Interviewer: The target is ribonuclease VapC from Actinomycetota: MKVIDASAFIDSVSHGERGPALGLHLEDDLFAPDLLVSEVLAFLRRKLQQGKLTQAEADDLVQRFRRAPIEYLHTWPYAEQIWQWRHTMTAYDATYVALAADLGATLVTSDLRLARAAAGLVPVIAV

The starting nanobody, numbered sequentially along its chain, is: QVQLQESGGGLVQPGGSLTLSCAASGYTFSIYDMGWFRQAPGKENEGVAAISSSGRKTTYADSVKGRFTISRDNAKDTVYLRMNSLKPEDTAIYYCASGVFLGGGNWLWKYWGQGTQVTVSS

Structure prediction before any mutation:
């Protein structure tokens, strides 16, 4: 089981490491808090406003995100844990870490700040 | 230092069998998805098979389905490719890789092995 954040998702659809994964599909358990939706769309909106994406490119990435086989989970049950971590990470980051801890899942991120904050709490793949 | 080391390649007759091994060290092998790739002379690298970190889910290229089997042993930090009914077109350098499946057909392959030669002589 994996919990993915916005940074890792964006990297996977943009410029991940070279891999001839064409024609290979692995159905795997991929989870996120529904916060991921807001973070991905806010990122794409910012890149569009900066002129770093065309409208057609942004629309394509939105459709790829919508098709991704991610199971979205409510994070209300983690409010106490998120609060307890308020001194070591943002509430946004703590949402991903709390979900990963509860599921016994690996956190996948390319955000090195989040990876360091999560180390020792959950297994982390820093991409 | 992360290391992936392939072994078990060699020369085999058409219709023969080989089993490749890939020994991993220097990282937490059990949380990564694993894949086998091959590159024939003058051709681009292609995906052959992949296996999830738990070993419960596998996928194969159409060209090898029913002939090749990927497996892993997380206690030994090793992934395997059993190749049966080998054909001359299976001749290639075979690489293992560690990575993650990120949904929608997307992969991030982080670590790569050095490769092992498989030659299927006619």
């Amino acid at each position: 089981m994996k919990v993915i954040d916005a940074s890792a998702f964006i990297d996977s659809v943009s410029h991940g490491e070279r891999g001839p994964a064409l024609g290979l599909h692995l159905e795997d358990d991929l989870f996120a808090p529904d916060l991921l939706v807001s973070e991905v769309l806010a990122f794409l909106r910012r890149k569009l406003q900066q002129g770093k994406l065309t409208q057609a490119e942004a629309d394509d990435l939105v459709q790829r995100f919508r098709r991704a086989p991610i199971e979205y989970l409510h994070t209300w049950p983690y409010a106490e844990q998120i609060w307890q971590w308020r001194h070591t990470m943002t509430a946004y980051d703590a949402t991903y870490v709390a979900l990963a801890a509860d599921l016994g899942a690996t956190l996948v991120t390319s955000d090195l700040r989040l990876a360091r904050a999560a180390a020792g709490l959950v297994p982390v793949i820093a991409v | 230092q992360v290391q992936l080391q392939e072994s078990g390649g060699g020369l085999v007759q058409p219709g023969g069998s080989l089993t490749l091994s890939c020994a991993a060290s220097g990282y937490t092998f059990s949380i990564y998805d694993m894949g086998w790739f091959r590159q024939a002379p003058g051709k681009e690298n292609e995906g052959v098979a992949a296996i999830s970190s738990s070993g419960r889910k596998t996928t194969y290229a159409d060209s090898v389905k029913g002939r090749f089997t990927i497996s892993r042993d997380n206690a030994k930090d090793t992934v395997y490719l059993r190749m049966n009914s080998l054909k001359p077109e299976d001749t290639a350098i075979y690489y293992c890789a560690s990575g993650v499946f990120l949904g929608g057909g997307n992969w991030l392959w982080k670590y790569w092995g050095q490769g092992t030669q498989v030659t299927v002589s006619s």

Designer: All the structures and binding changes I describe are computed predictions, not measurements.

Interviewer: Is binding better after N106S, in the binder's CDR3, or not?

Designer: Not better; predicted binding is about unchanged. Asn106 hydrogen-bonds to target Arg64, which the shorter serine only grazes, so that bond seems dispensable. The starting design remains the template, the best design so far, on which each mutant is built.

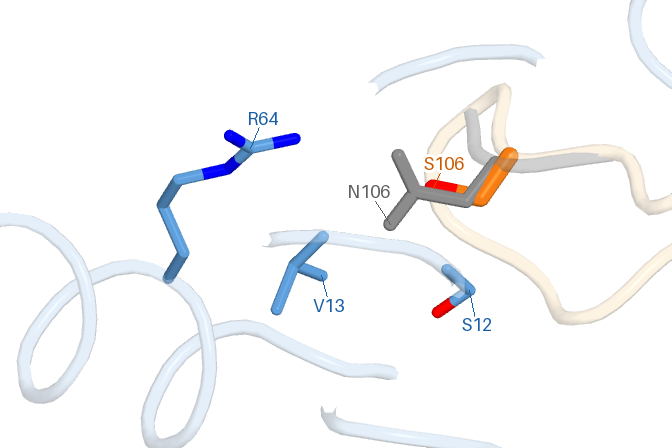
N106S near target Ser12 and Arg64, with the old side chain gray, the new one orange and target residues blue. Only one of the repeated predictions is pictured each time, with dashes for its possible hydrogen bonds; the text counts only contacts that most of the models share.

Interviewer: Are G105N and K110L, both in CDR3, tolerated without loss of affinity?

Designer: Yes, with predicted affinity about the same, so the template stays. Leucine cannot make Lys110's hydrogen bond to the backbone of target Ala126, and Asn105 merely brushes target Arg18. Either both changes matter little here, or they offset each other.

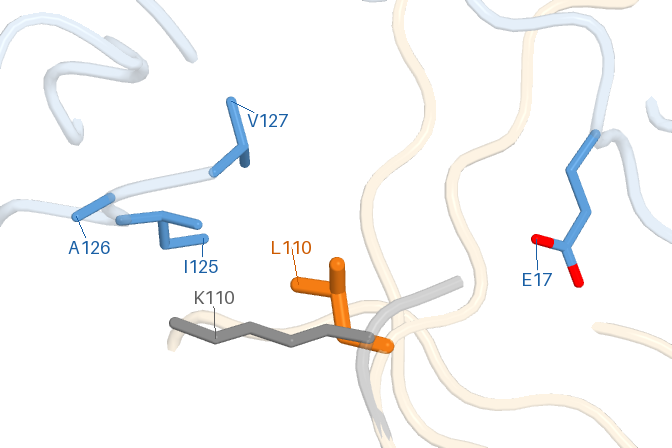
K110L beside target Ile125, Ala126 and Val127.

Interviewer: Would S52Y in CDR2 with Y111K in CDR3 bind any differently from the template?

Designer: Yes, far more weakly in the prediction. Ser52 only skims target Leu26 and Asp28, and Tyr111 has no steady target contact. Tyrosine at 52 might crowd the interface, but the mutant cannot be placed reliably, so contacts don't settle the cause.

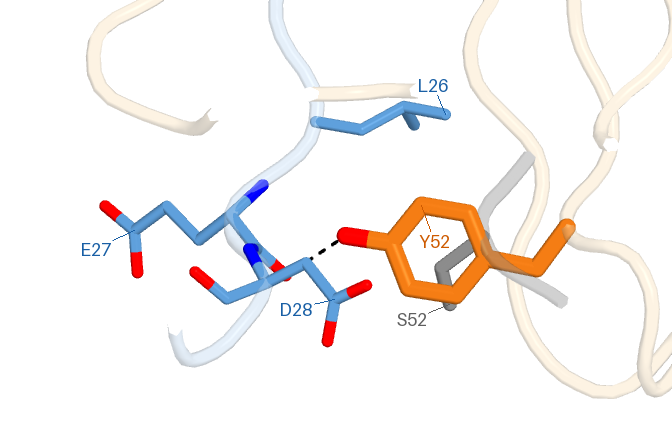
S52Y beside target Leu26, Glu27 and Asp28.

Interviewer: Choose one label for K57S in CDR2: beneficial, detrimental or neutral.

Designer: Beneficial, as modelled, and it becomes the template. Lys57's salt bridge to target Asp29 and its contact with Asp28 go. Serine keeps the hydrogen bond to the backbone of target Glu27, and both it and binder Asp33 now rest against target Leu26. A close fit to this loop may matter more than the charge pair.

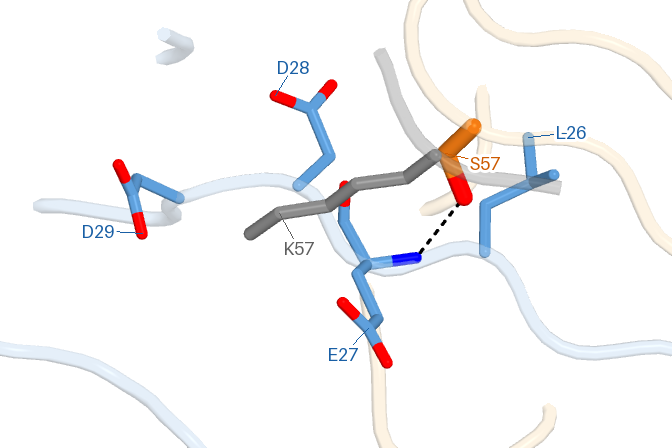
K57S along target Leu26 to Asp29.

Interviewer: Is a mutant with A50V in CDR2 and L108I in CDR3 likely to gain or lose affinity?

Designer: It is predicted to gain, and both mutations carry forward. Ala50 hardly reaches target Leu26, whereas valine sits against Leu24 and Leu26, although binder Thr59 loses its packing on target His25 and Leu26. Ile108 meets target Ser12 and Val127, as leucine does. Better hydrophobic filling at 50 is plausible, but the two effects aren't separated.

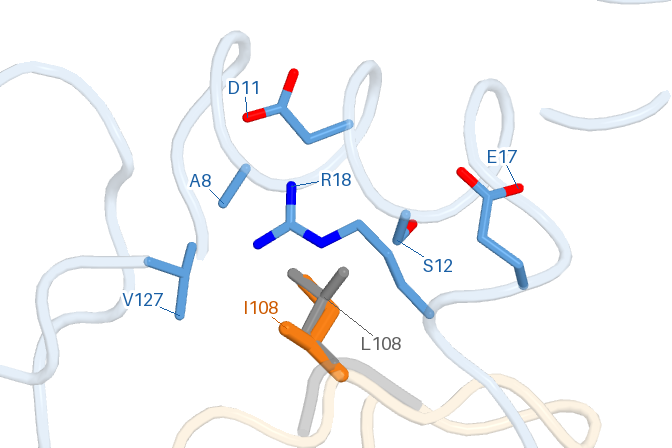
L108I among target Asp11, Ser12 and Val127.

Interviewer: Briefly: G103I, in CDR3, and binding?

Designer: It impairs predicted binding. Gly103 just grazes target Pro69, while isoleucine reaches Phe9, Leu30, Ala68 and Ile70. Its neighbors gain contacts with target Ser12, but binder Ser57, Leu102 and Trp107 lose packing on target Glu27, Ile4 and Ala21, respectively. The added bulk seems to disturb the existing fit.

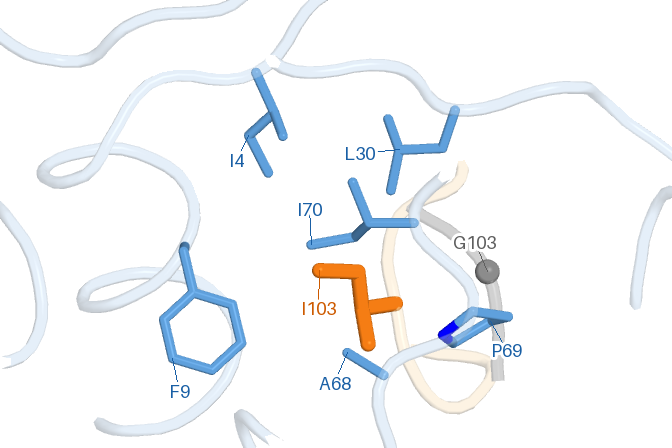
G103I among target Phe9, Leu30, Ala68 and Ile70.

Interviewer: Is binding better after S57G with G103F?

Designer: No, it is computed to be far worse. Gly57 loses serine's hydrogen bond and packing with target Glu27. Phe103 lies against a hydrophobic patch including target Phe9, Val13 and Leu30, while binder Phe37 and Trp107 come off target Ala21. Bulk at 103 again looks disruptive, though the loss at 57 may contribute.

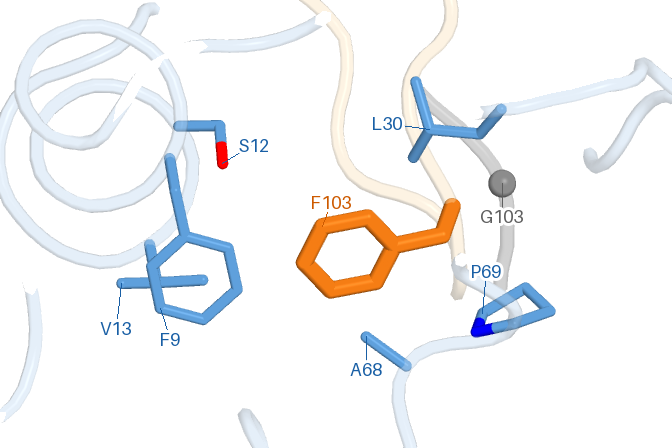
G103F among target Phe9, Val13, Leu30 and Pro69.

Interviewer: Can the template take S52A in CDR2 and L102T in CDR3 without losing affinity?

Designer: No, the predicted loss is large. Position 52 makes only glancing contact either way. Thr102 keeps leucine's contact with target Ile4 and adds a hydrogen bond to Ser12, so the contacts don't explain the drop. Perhaps a smaller, more polar residue fills this largely hydrophobic site poorly.

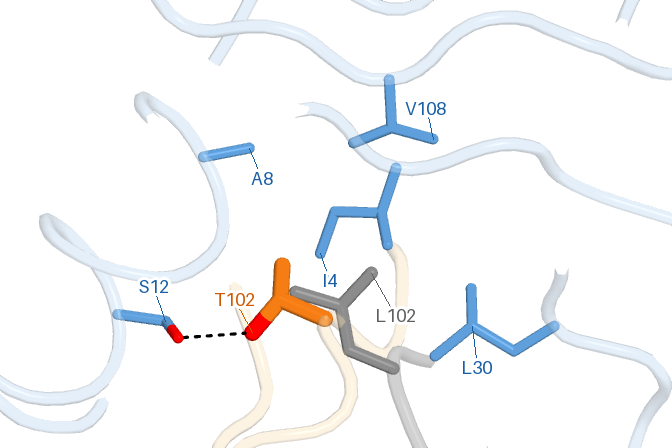
L102T among target Ile4, Ser12, Leu30 and Val108.

Interviewer: Would I31N in CDR1 with W109Y in CDR3 change how strongly it binds?

Designer: Yes, it is expected to bind much more weakly. In the template, Ile31 rests on target Pro123 and Ile125, while Trp109 lightly touches target Arg18 and Ala21. Polar asparagine probably suits the proline and isoleucine badly, but no dependable binding arrangement emerges to show that.

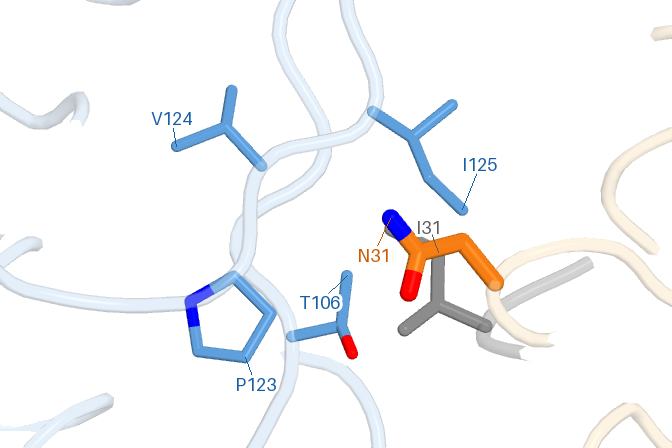
I31N near target Pro123 and Ile125.

Interviewer: Beneficial, detrimental or neutral: Y32M in CDR1 with F101I in CDR3?

Designer: Strongly detrimental, by prediction. Tyr32 lies against target Ile125, and Phe101 against target His25 and Leu26. Both aromatic rings go, and the mutant's position on the target becomes uncertain. Their flat faces may supply packing that aliphatic chains cannot, though I can't apportion the loss.

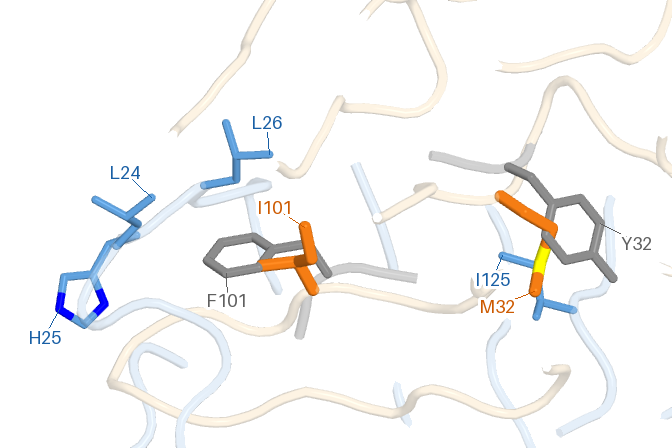
F101I and Y32M with target His25, Leu26 and Ile125.

Interviewer: Assess Y32N with the reversion V50A: is affinity likely to rise or fall?

Designer: It is predicted to fall. Asn32 scarcely reaches target Ile125, and Ala50 gives up valine's packing on target Leu24 and Leu26. Binder Thr59 regains its earlier contacts and Gly105 gains a backbone hydrogen bond to target His25, but these apparently don't repay the lost hydrophobic contact.

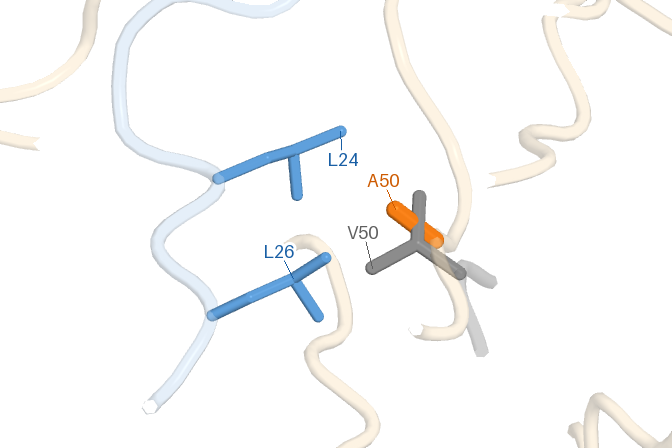
V50A beside target Leu24 and Leu26.

Interviewer: In short, what do F101W and K110R, both in CDR3, do to binding?

Designer: They weaken it in the model. Trp101 still lies on target His25 and Leu26, and adds hydrogen bonds to Lys2 and the Leu26 backbone. Arg110 keeps the bond to target Ala126. These contacts don't account for the loss; extra hydrogen bonds are no guarantee of improvement.

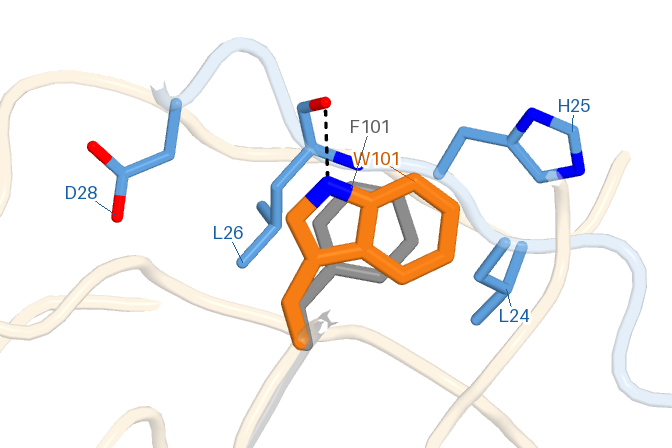
F101W beside target His25 and Leu26.

Interviewer: Is binding better with S57F in CDR2 and I108V in CDR3, or not?

Designer: Not better; the prediction is far worse. Phe57 still touches target Glu27 but has no hydroxyl to bond to its backbone. The shorter Val108 keeps target Val127 but loses Ser12, on a helix, which binder Leu102 now contacts. Either loss could be responsible.

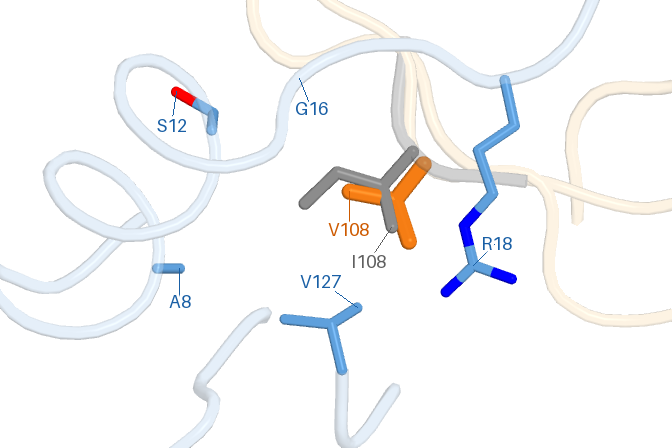
I108V near target Ser12 and Val127.

Interviewer: Are F101Y and G105N tolerated together in CDR3?

Designer: Yes, and predicted affinity even improves, making this the template. Tyr101 keeps the ring against target His25 and Leu26, and its backbone hydrogen-bonds to target Lys2. Where glycine makes little contact, Asn105 rests on target Leu22 and hydrogen-bonds to His25 and the Gly23 backbone. Binder Gly104 also bonds to that histidine through its backbone.

This network plausibly secures the target loop. However, G105N forms no such bonds alongside K110L on the starting template, so it can't take sole credit.

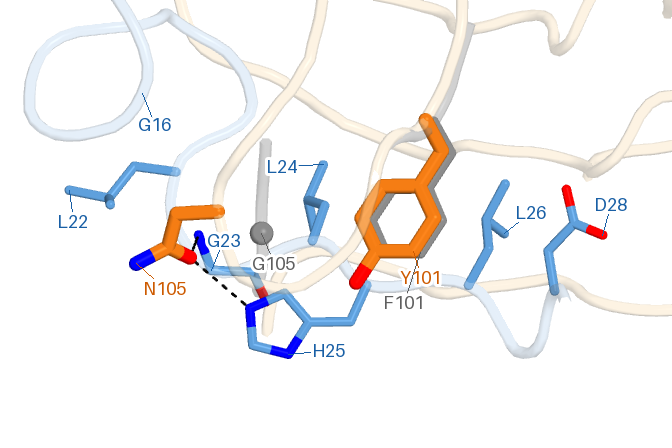
F101Y and G105N along target Leu22 to Leu26.

Interviewer: Would N105Y bind any differently from this template?

Designer: Yes, more weakly, as computed. Tyrosine leans on target Gly23 but loses asparagine's hydrogen bonds and its contact with target Leu22. Binder Gly104's bond to target His25 goes too. This single mutation suggests that the compact amide suits the loop better than a large ring.

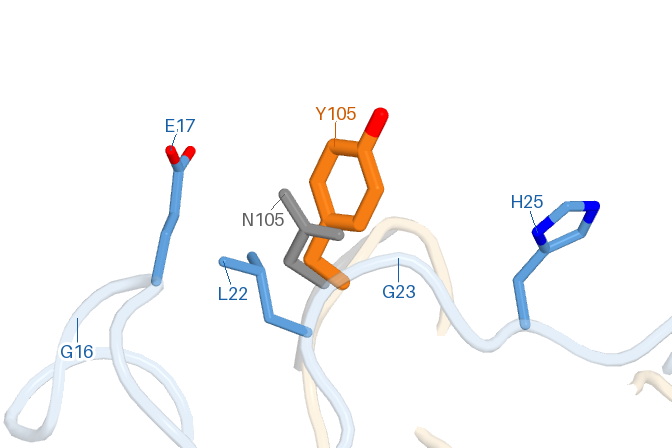
N105Y near target Leu22, Gly23 and His25.

Interviewer: Which label fits L102K with N105R: beneficial, detrimental or neutral?

Designer: Detrimental, with a large predicted loss and no trustworthy placement on the target. The template's Leu102 nestles among target Ile4, Ser12, Leu30 and Val108, where burying a lysine's charge would probably be costly. Arginine may also be too long to reproduce Asn105's hydrogen bonds.

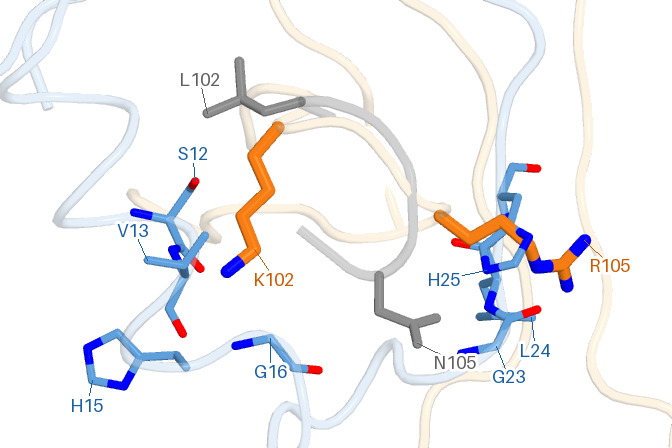
L102K and N105R laid onto the template's pose, near target Ser12, Gly23 and His25.

Interviewer: Which design comes out best overall?

Designer: The one carrying A50V, K57S, F101Y, G105N and L108I. It has a confidently modelled interface and is predicted to bind far better than the start: QVQLQESGGGLVQPGGSLTLSCAASGYTFSIYDMGWFRQAPGKENEGVAVISSSGRSTTYADSVKGRFTISRDNAKDTVYLRMNSLKPEDTAIYYCASGVYLGGNNWIWKYWGQGTQVTVSS

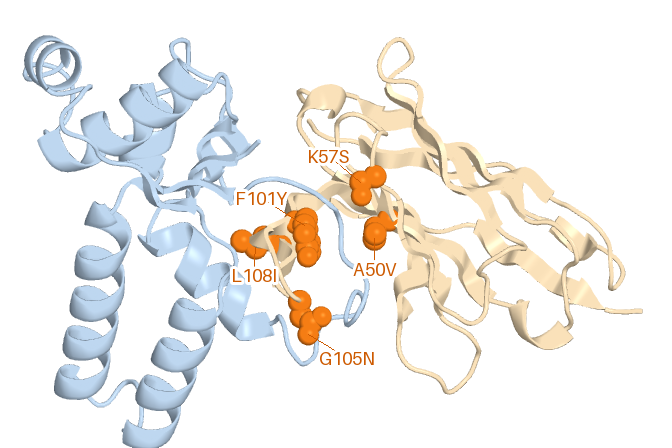
The final complex, with the target pale blue, the binder pale orange and side chains that differ from the start as orange spheres.

Interviewer: What does this target want from a binder?

Designer: The predictions favor a close fit along the target loop from Pro20 to Glu27. Binder Val50, Tyr101 and Trp107 give hydrophobic cover to target Leu26, while the compact polar side chains of binder Ser57, Thr59 and Asn105 hydrogen-bond to the loop's backbone. Framework Phe37 and Gly47 meet target Pro20, although their roles, like those of Thr59 and Trp107, rest on contacts alone.

Against the target's strands and helix, they favor nonpolar surfaces: binder Ile31 and Tyr32 on target Ile125, binder Leu102 by target Ile4 and Leu30, and binder Ile108 between target Ser12 and Val127.

They disfavor bulk at binder position 103 and tyrosine at 105. With less certainty, since the mutations come in pairs, they also disfavor polar replacements at 31 or 102, losing the ring at 32, isoleucine or tryptophan at 101, and residues at 57 that cannot hydrogen-bond to the target backbone.